# Redesigning a minibinder for the molybdopterin synthase sulfur carrier subunit

The target was the bacterial molybdopterin synthase sulfur carrier subunit.

Target sequence: MTVCVLIFAHLKSVLGADALTLSQPEGATVRDLLHQLQEVYPALTPWLESTRVAVNREYATLDTLLHHGDEVALIPPVSGG

Starting binder sequence: SWREMMREVRDRVAAEGGAEGMRETFEDLLEYYERLEADENASEEEKERIEGYFRVALAIYEEEAAQ

In silico complex, binder last:
Amino acid sequence: MTVCVLIFAHLKSVLGADALTLSQPEGATVRDLLHQLQEVYPALTPWLESTRVAVNREYATLDTLLHHGDEVALIPPVSGG
Amino acid sequence: SWREMMREVRDRVAAEGGAEGMRETFEDLLEYYERLEADENASEEEKERIEGYFRVALAIYEEEAAQ
């Protein structure tokens, strides 16, 4: 399955893009997606632990299941610390 | 209007400080929304997408600010 990842704020500078399309196994979660991002883009690692996630315009958790065609937004943390 | 509300939230978040990533996120959302308003080929669905993500970001900001 594939998902579209929307990128905001400083994450855009790290990735050089404002959107990505990623392939995931069936049954993947938001947690699995973030692990894939760390693997493909190691420079994201400092940001991902505190990044919040929305799926299809709704706030999501790490355990939220992803489906083909889902849109996942990476929202940087409120605090910079 | 959504544009005016988005600008107000951007300005409020900047004035409150301590949330640089959220401030930048609200700026990104406002820029996307303004681009869509200027693009006669943009659909209402695309504008509604940005409005949806704005609501989520605002909810996150308000939740964190309430601690």
């Amino acid at each position: 399955m594939t998902v579209c990842v929307l990128i905001f704020a400083h994450l855009k500078s790290v990735l050089g893009a404002d959107a990505l399309t990623l392939s995931q196994p069936e049954g993947a979660t938001v947690r699995d997606l973030l692990h894939q991002l760390q693997e493909v883009y190691p420079a994201l690692t400092p940001w991902l632990e505190s990044t919040r996630v929305a799926v299809n315009r709704e706030y999501a958790t790490l355990d939220t299941l992803l489906h083909h065609g889902d849109e996942v937004a990476l929202i940087p943390p409120v605090s910079g610390g | 209007s959504w544009r005016e509300m988005m600008r107000e939230v951007r300005d409020r978040v900047a004035a409150e400080g301590g949330a640089e990533g959220m401030r930048e996120t609200f700026e990104d959302l406002l820029e996307y929304y303004e681009r869509l308003e200027a693009d006669e080929n943009a659909s209402e669905e695309e504008k509604e997408r940005i409005e949806g993500y704005f609501r989520v970001a605002l909810a996150i900001y308000e939740e964190e600010a309430a601690q």

Every structure and binding outcome described here was computed, not measured.

## 1. Thr25→Tyr and Gly52→Tyr

In the starting binder, the first working design, Thr25 on helix 2 rested against target Phe8, and Gly52 on helix 3 grazed target Arg57. When both became tyrosine, predicted binding was greatly weakened, and the pair was dropped. No reliable bound arrangement emerged, perhaps because one or both rings lacked room.

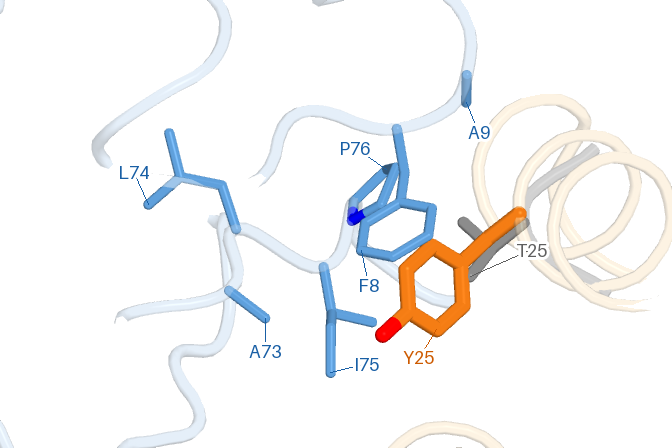
Thr25→Tyr, overlaid on the earlier pose near target Phe8 and Ile75, with the old side chain gray, the new one orange and target residues blue. Each close-up shows one of several predicted models, with close polar atoms joined by dashes; only those that persist from model to model count as bonds in the text.

## 2. Tyr53→Trp and Ile60→Val

On helix 3, binder Tyr53 lay against target Leu6, Ala54, Arg57 and Ala73 and hydrogen-bonded to Glu71, while binder Ile60 touched target Arg52, Tyr59 and Ile75. The predicted change in binding was negligible, so the working design stayed. Tryptophan kept tyrosine's contacts and added target Val55 and Asn56, while valine lost Arg52. Both replacements may have been tolerated, or their effects may have cancelled.

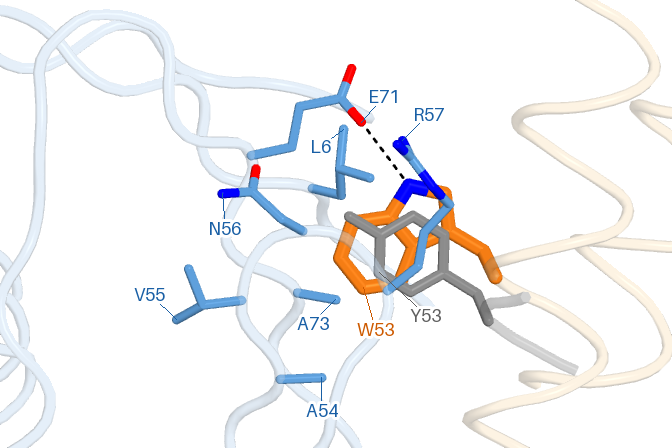
Tyr53→Trp among target Leu6, Val55, Asn56 and Glu71.

## 3. Glu48→Asp and Tyr53→Phe

Binder Glu48 on helix 3 only brushed target Arg57, whereas binder Tyr53 hydrogen-bonded to target Glu71. Compared with the working design, this candidate was predicted to bind about equally, and it was not adopted. Phenylalanine lost that hydrogen bond but kept the ring's contacts, suggesting that the ring mattered more than its hydroxyl.

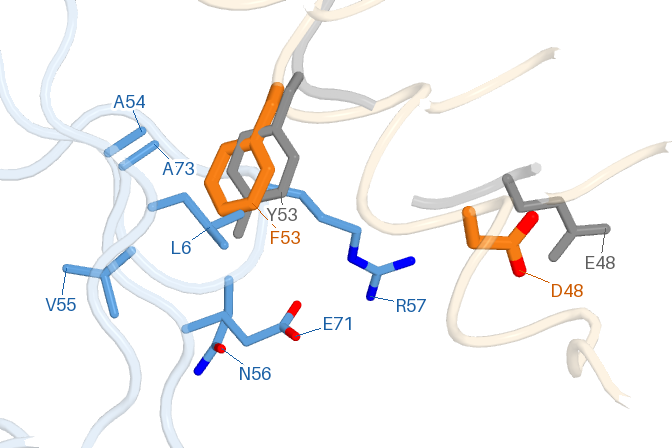
Tyr53→Phe and Glu48→Asp with target Leu6, Arg57 and Glu71.

## 4. Val56→Leu and Ile60→Val

Binder Val56 sat against target Arg57, Glu58 and Tyr59, and binder Ile60, a helical turn away, shared Tyr59. The pair was a loss for predicted binding and was discarded. The binder could not be placed with confidence. Since Val60 had been tolerated in candidate 2, crowding by the longer leucine seemed the likelier cause, though it was not tested alone.

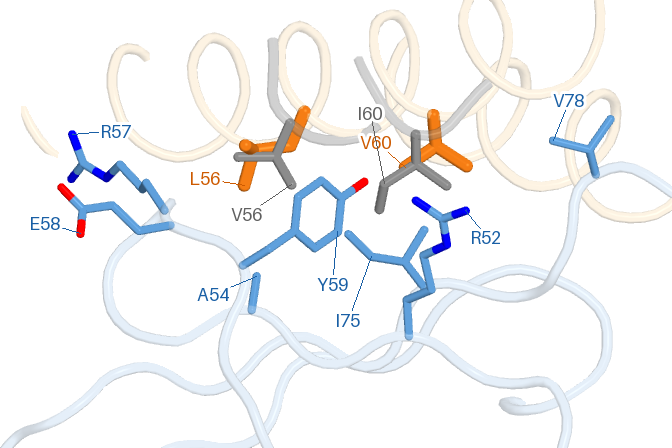
Val56→Leu and Ile60→Val near target Glu58, Tyr59 and Ile75.

## 5. Arg49→Asn

Binder Arg49 on helix 3 leaned on target Arg57 and formed a salt bridge with target Glu71. After the replacement, predicted affinity held, and the working design was retained. Asparagine scarcely reached either partner, but binder Glu48 gained a salt bridge to target Arg57, which may have compensated.

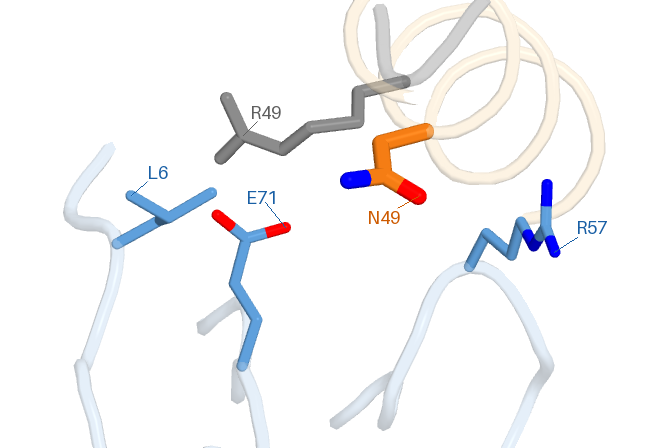
Arg49→Asn beside target Leu6, Arg57 and Glu71.

## 6. Leu29→Val and Tyr53→Met

Binder Leu29 on helix 2 touched target Phe8, and binder Tyr53 covered the patch around target Leu6 and Ala73. With these replacements, predicted affinity toward the target fell, and neither was kept. No dependable complex was modelled. Shortening the leucine or removing the flat ring could each have loosened the nonpolar packing.

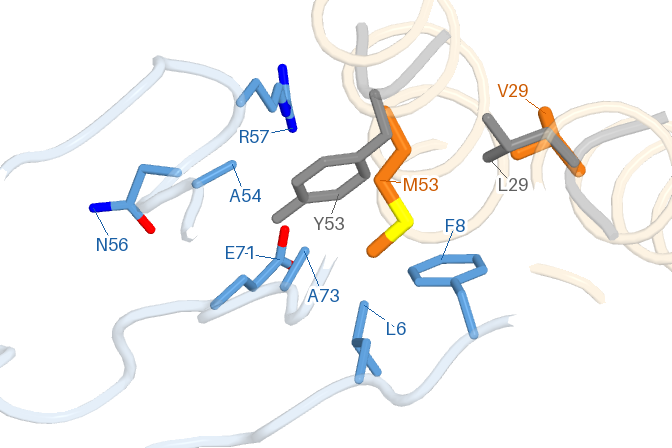
Tyr53→Met and Leu29→Val with target Leu6, Phe8 and Ala73.

## 7. Gly21→Gln and Glu51→Arg

Binder Gly21 on helix 2 skimmed target Ala9, Pro76 and Pro77, while binder Glu51 on helix 3 had no lasting target contact. When both were replaced, predicted binding improved, and this candidate became the working design.

Gln21 hydrogen-bonded to the backbone of target His10 and lay against His10, Pro76 and Gly81. Binder Arg51 found no steady partner. Glutamine's long reach and polar tip offered a plausible explanation, although the two replacements were never separated.

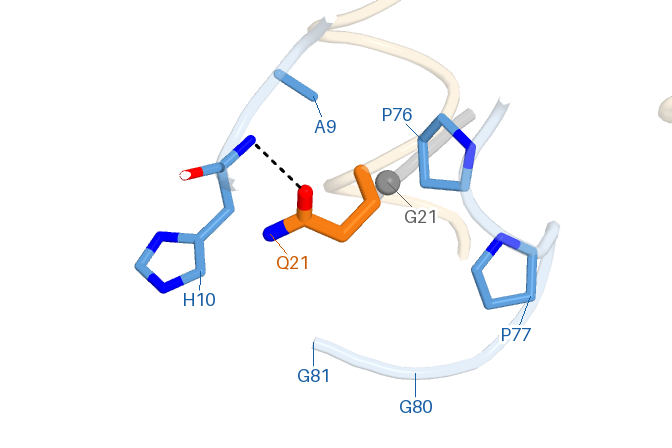
Gly21→Gln among target His10, Pro76 and Gly81.

## 8. Gly18→Tyr

Binder Gly18, in the loop before helix 2, lightly touched target Val78 and Ser79. The predicted change was a decrease in binding, so glycine stayed. Tyrosine merely grazed Val78, and binder Gln21 and Tyr53 lost hydrogen bonds to the target backbone. Glycine permits unusual backbone angles, which this loop may have needed.

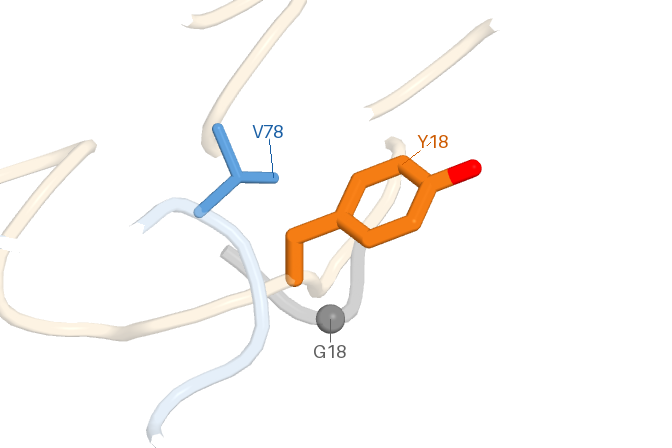
Gly18→Tyr beside target Val78.

## 9. Gln21→Tyr and Tyr53→Glu

Binder Gln21 bonded to the backbone of target His10, and binder Tyr53 to target Glu71. Set against the working design, this candidate was predicted to bind far worse and was rejected. It had no trustworthy placement. A carboxylate near Glu71 could have been repelled, but losing the glutamine may also have hurt.

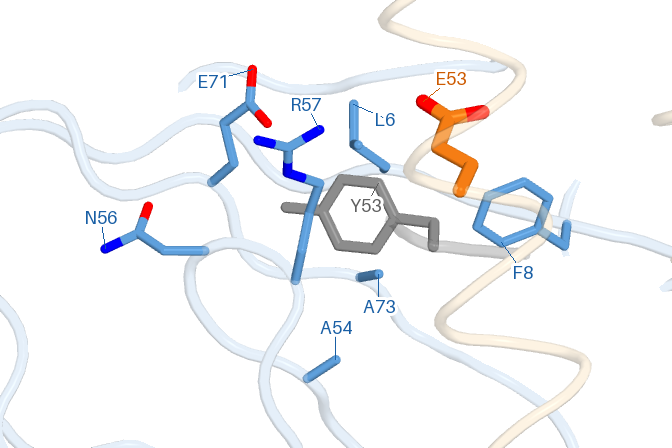
Tyr53→Glu near target Leu6, Arg57 and Glu71.

## 10. Glu64→Phe

Near the end of helix 3, binder Glu64 formed a salt bridge with target Arg52 and both touched target Val78 and hydrogen-bonded to its backbone. The replacement was a large gain for predicted binding and entered the working design.

Phe64 gave up both polar bonds and settled against target Pro77 and Val78. Binder Gln21 gained contacts with target Trp47, Pro77 and Val78, while binder Ala19 and Met22 left Val78. Covering this nonpolar loop was probably worth more than polar bonds that must compete with water.

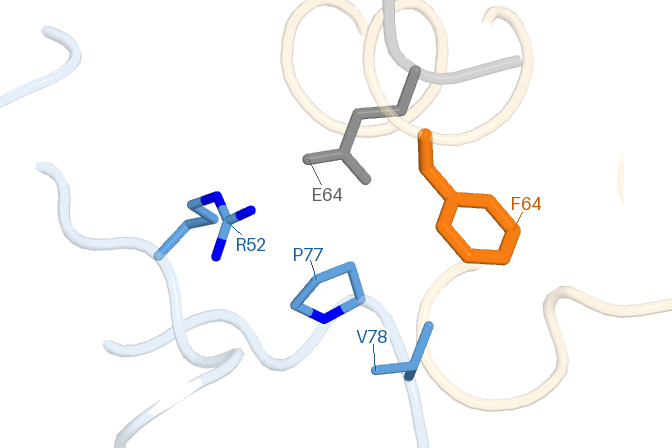
Glu64→Phe with target Arg52, Pro77 and Val78.

## 11. Val56→Ile and Ala59→Val

On helix 3, binder Val56 now touched target Ala54, Glu58 and Tyr59, and binder Ala59 also met Tyr59. With both enlarged, predicted affinity decreased, and the candidate was set aside. Ile56 touched target Arg57 and Glu58, but neither new residue held Tyr59. As in candidate 4, extra bulk may have disturbed a close fit.

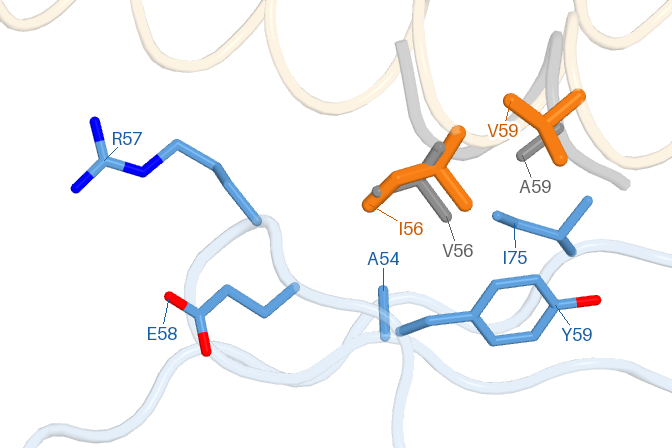
Val56→Ile and Ala59→Val near target Ala54, Glu58 and Tyr59.

## 12. Glu31→Arg and Lys47→Phe

Neither binder Glu31 on helix 2 nor Lys47 on helix 3 had a steady partner on the target. Through these replacements, predicted affinity was gained, and both were carried forward. The new residues made no lasting target contact either, so the contacts did not explain the gain.

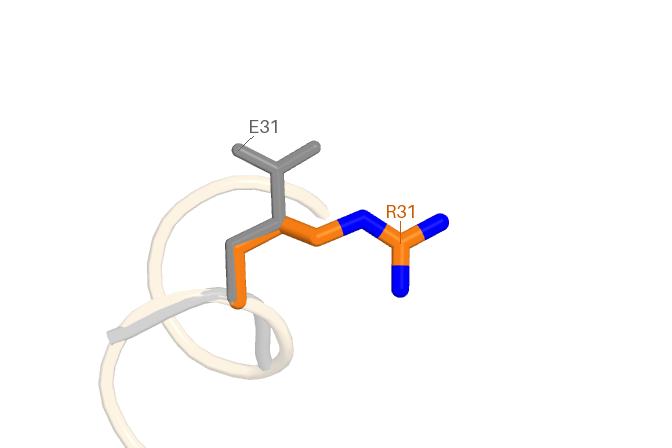
Glu31→Arg, with no target residue close enough to draw.

## 13. Phe64→Leu

Binder Phe64 covered target Pro77 and Val78. When leucine was introduced, predicted binding weakened, so phenylalanine remained. Leucine reached only Pro77, and binder Ile60 lost its own contact with that proline. Nonpolar character alone seemed insufficient, with the broader ring better able to span the loop.

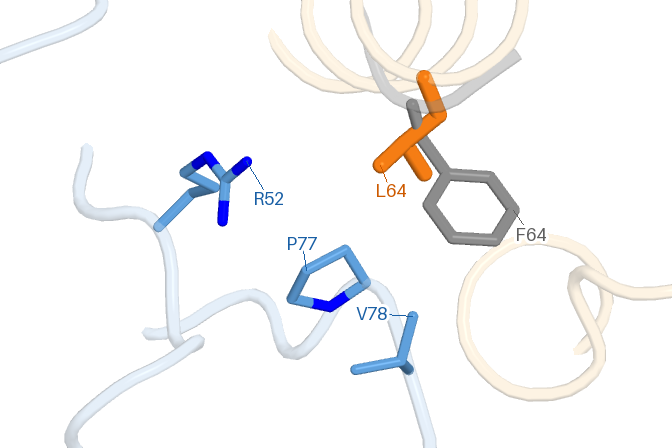
Phe64→Leu with target Arg52, Pro77 and Val78.

## 14. Glu24→Lys and Tyr53→His

Binder Glu24 on helix 2 touched target Ala9 and bonded to the backbone of His10, while binder Tyr53 occupied the target's Leu6 patch. The predicted change in binding was a steep decrease, and the pair was dropped. No convincing complex formed in the prediction. The charge reversal, the smaller and more polar ring, or both could have been responsible.

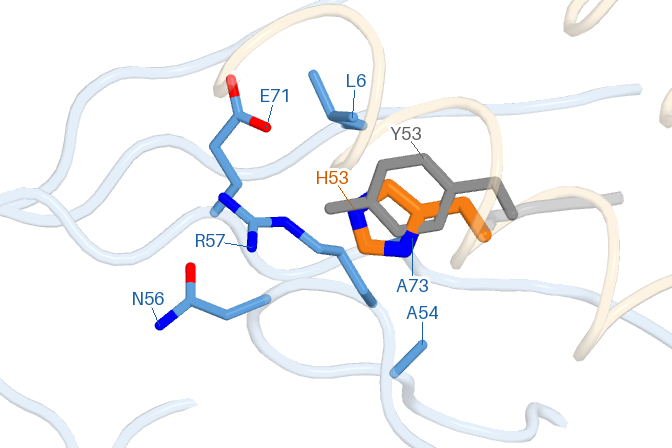
Tyr53→His among target Leu6, Ala54 and Glu71.

## 15. Glu16→Val and Ala59→Gln

Binder Glu16 on helix 1 made no steady target contact, and binder Ala59 touched target Tyr59. Beside the working design, this candidate's predicted binding was judged equivalent, and it was not adopted. Val16 also lacked a partner, while Gln59 kept the Tyr59 contact. Flexible glutamine perhaps fitted where the branched valine of candidate 11 had not.

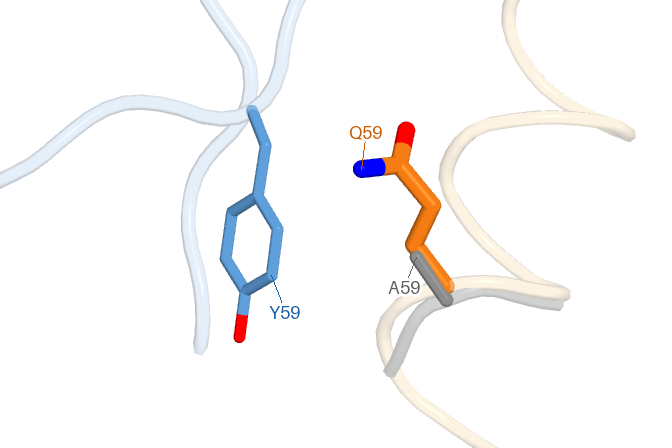
Ala59→Gln beside target Tyr59.

## 16. Tyr53→Met and Val56→Asp

Binder Tyr53 and Val56 both touched target Ala54, with the valine also against target Glu58 and Tyr59. The pair was a large loss for predicted binding and was discarded. The binder's position was uncertain. Met53 had also featured in candidate 6, and here a negative charge near Glu58 may have compounded the missing ring.

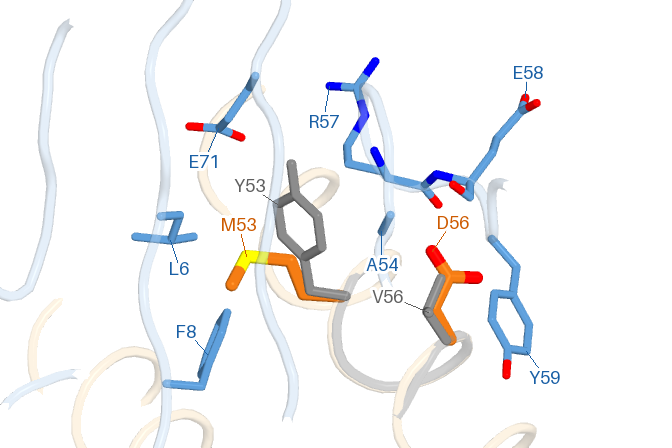
Tyr53→Met and Val56→Asp, overlaid on the earlier pose near target Ala54, Glu58 and Tyr59.

## 17. Gln21→Tyr and Glu48→Asp

Binder Gln21 bonded to the backbone of target His10 and touched Trp47, Pro76, Pro77 and Val78, while binder Glu48 grazed target Arg57. With these replacements, predicted affinity decreased sharply, and the working design stood.

Tyr21 still packed widely but lacked the hydrogen bond and the Val78 contact. Asp48 remained marginal and had been tolerated in candidate 3, so suspicion fell on the tyrosine, whose rigid ring apparently could not substitute for a well-placed amide.

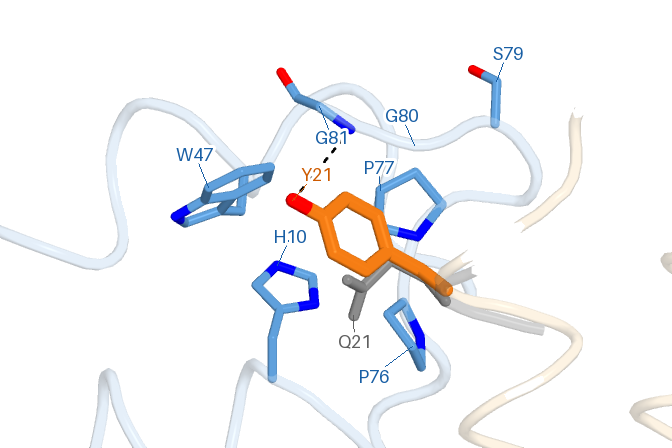
Gln21→Tyr among target His10, Trp47, Pro76 and Pro77.

## 18. Asp28→Phe and Tyr32→Asp

On helix 2, binder Asp28 and Tyr32 both touched target Phe8. The aspartate also bonded to the backbone of target Ala9 and formed a salt bridge with Lys12. Predicted affinity toward the target fell, and neither replacement was kept.

Phe28 only brushed Lys12, Asp32 had no steady partner, and binder Leu29 lost Phe8. New hydrogen bonds from binder Glu20 to target Pro77 and Ser79 apparently could not offset these losses.

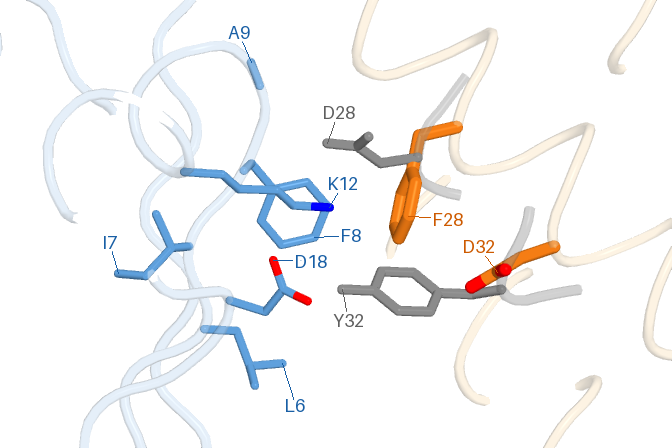
Asp28→Phe and Tyr32→Asp near target Phe8, Ala9, Lys12 and Asp18.

## The final design and what the target favored

The best design was candidate 12, carrying Gly21→Gln, Glu31→Arg, Lys47→Phe, Glu51→Arg and Glu64→Phe. It was predicted to bind far better than the starting binder, with a confidently modelled interface.

Final binder sequence: SWREMMREVRDRVAAEGGAEQMRETFEDLLRYYERLEADENASEEEFERIRGYFRVALAIYEEFAAQ

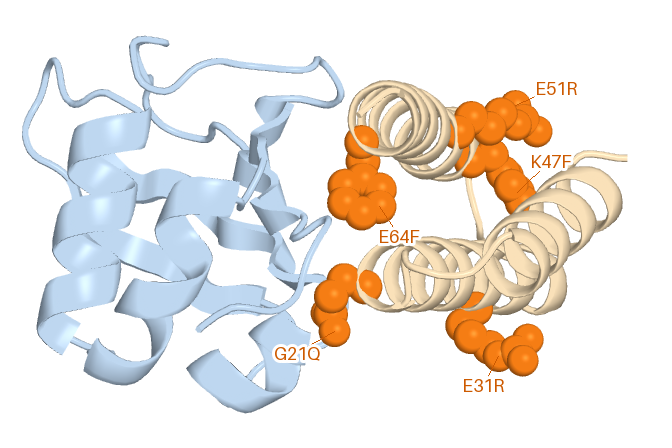
The final complex, with the target pale blue, the binder pale orange and side chains that differ from the start as orange spheres.

Binder helices 2 and 3 carried the interface. On helix 2, the predictions favored glutamine at 21 and glutamate at 24 for the backbone of target His10, and aspartate at 28 for target Lys12. Binder Thr25, Leu29 and Tyr32 gathered around target Phe8.

On helix 3, they favored tyrosine, phenylalanine or tryptophan at 53, a compact valine at 56 and an aliphatic side chain at 60. The clearest single preference was phenylalanine at 64, over target Pro77 and Val78. The salt bridge from binder Arg49 appeared dispensable.

The predictions argued against tyrosine at binder position 18 and leucine at 64. Less certainly, because these came in pairs, they also disfavored tyrosine at 21, 25 or 52, methionine, glutamate or histidine at 53, and larger or acidic side chains at 56.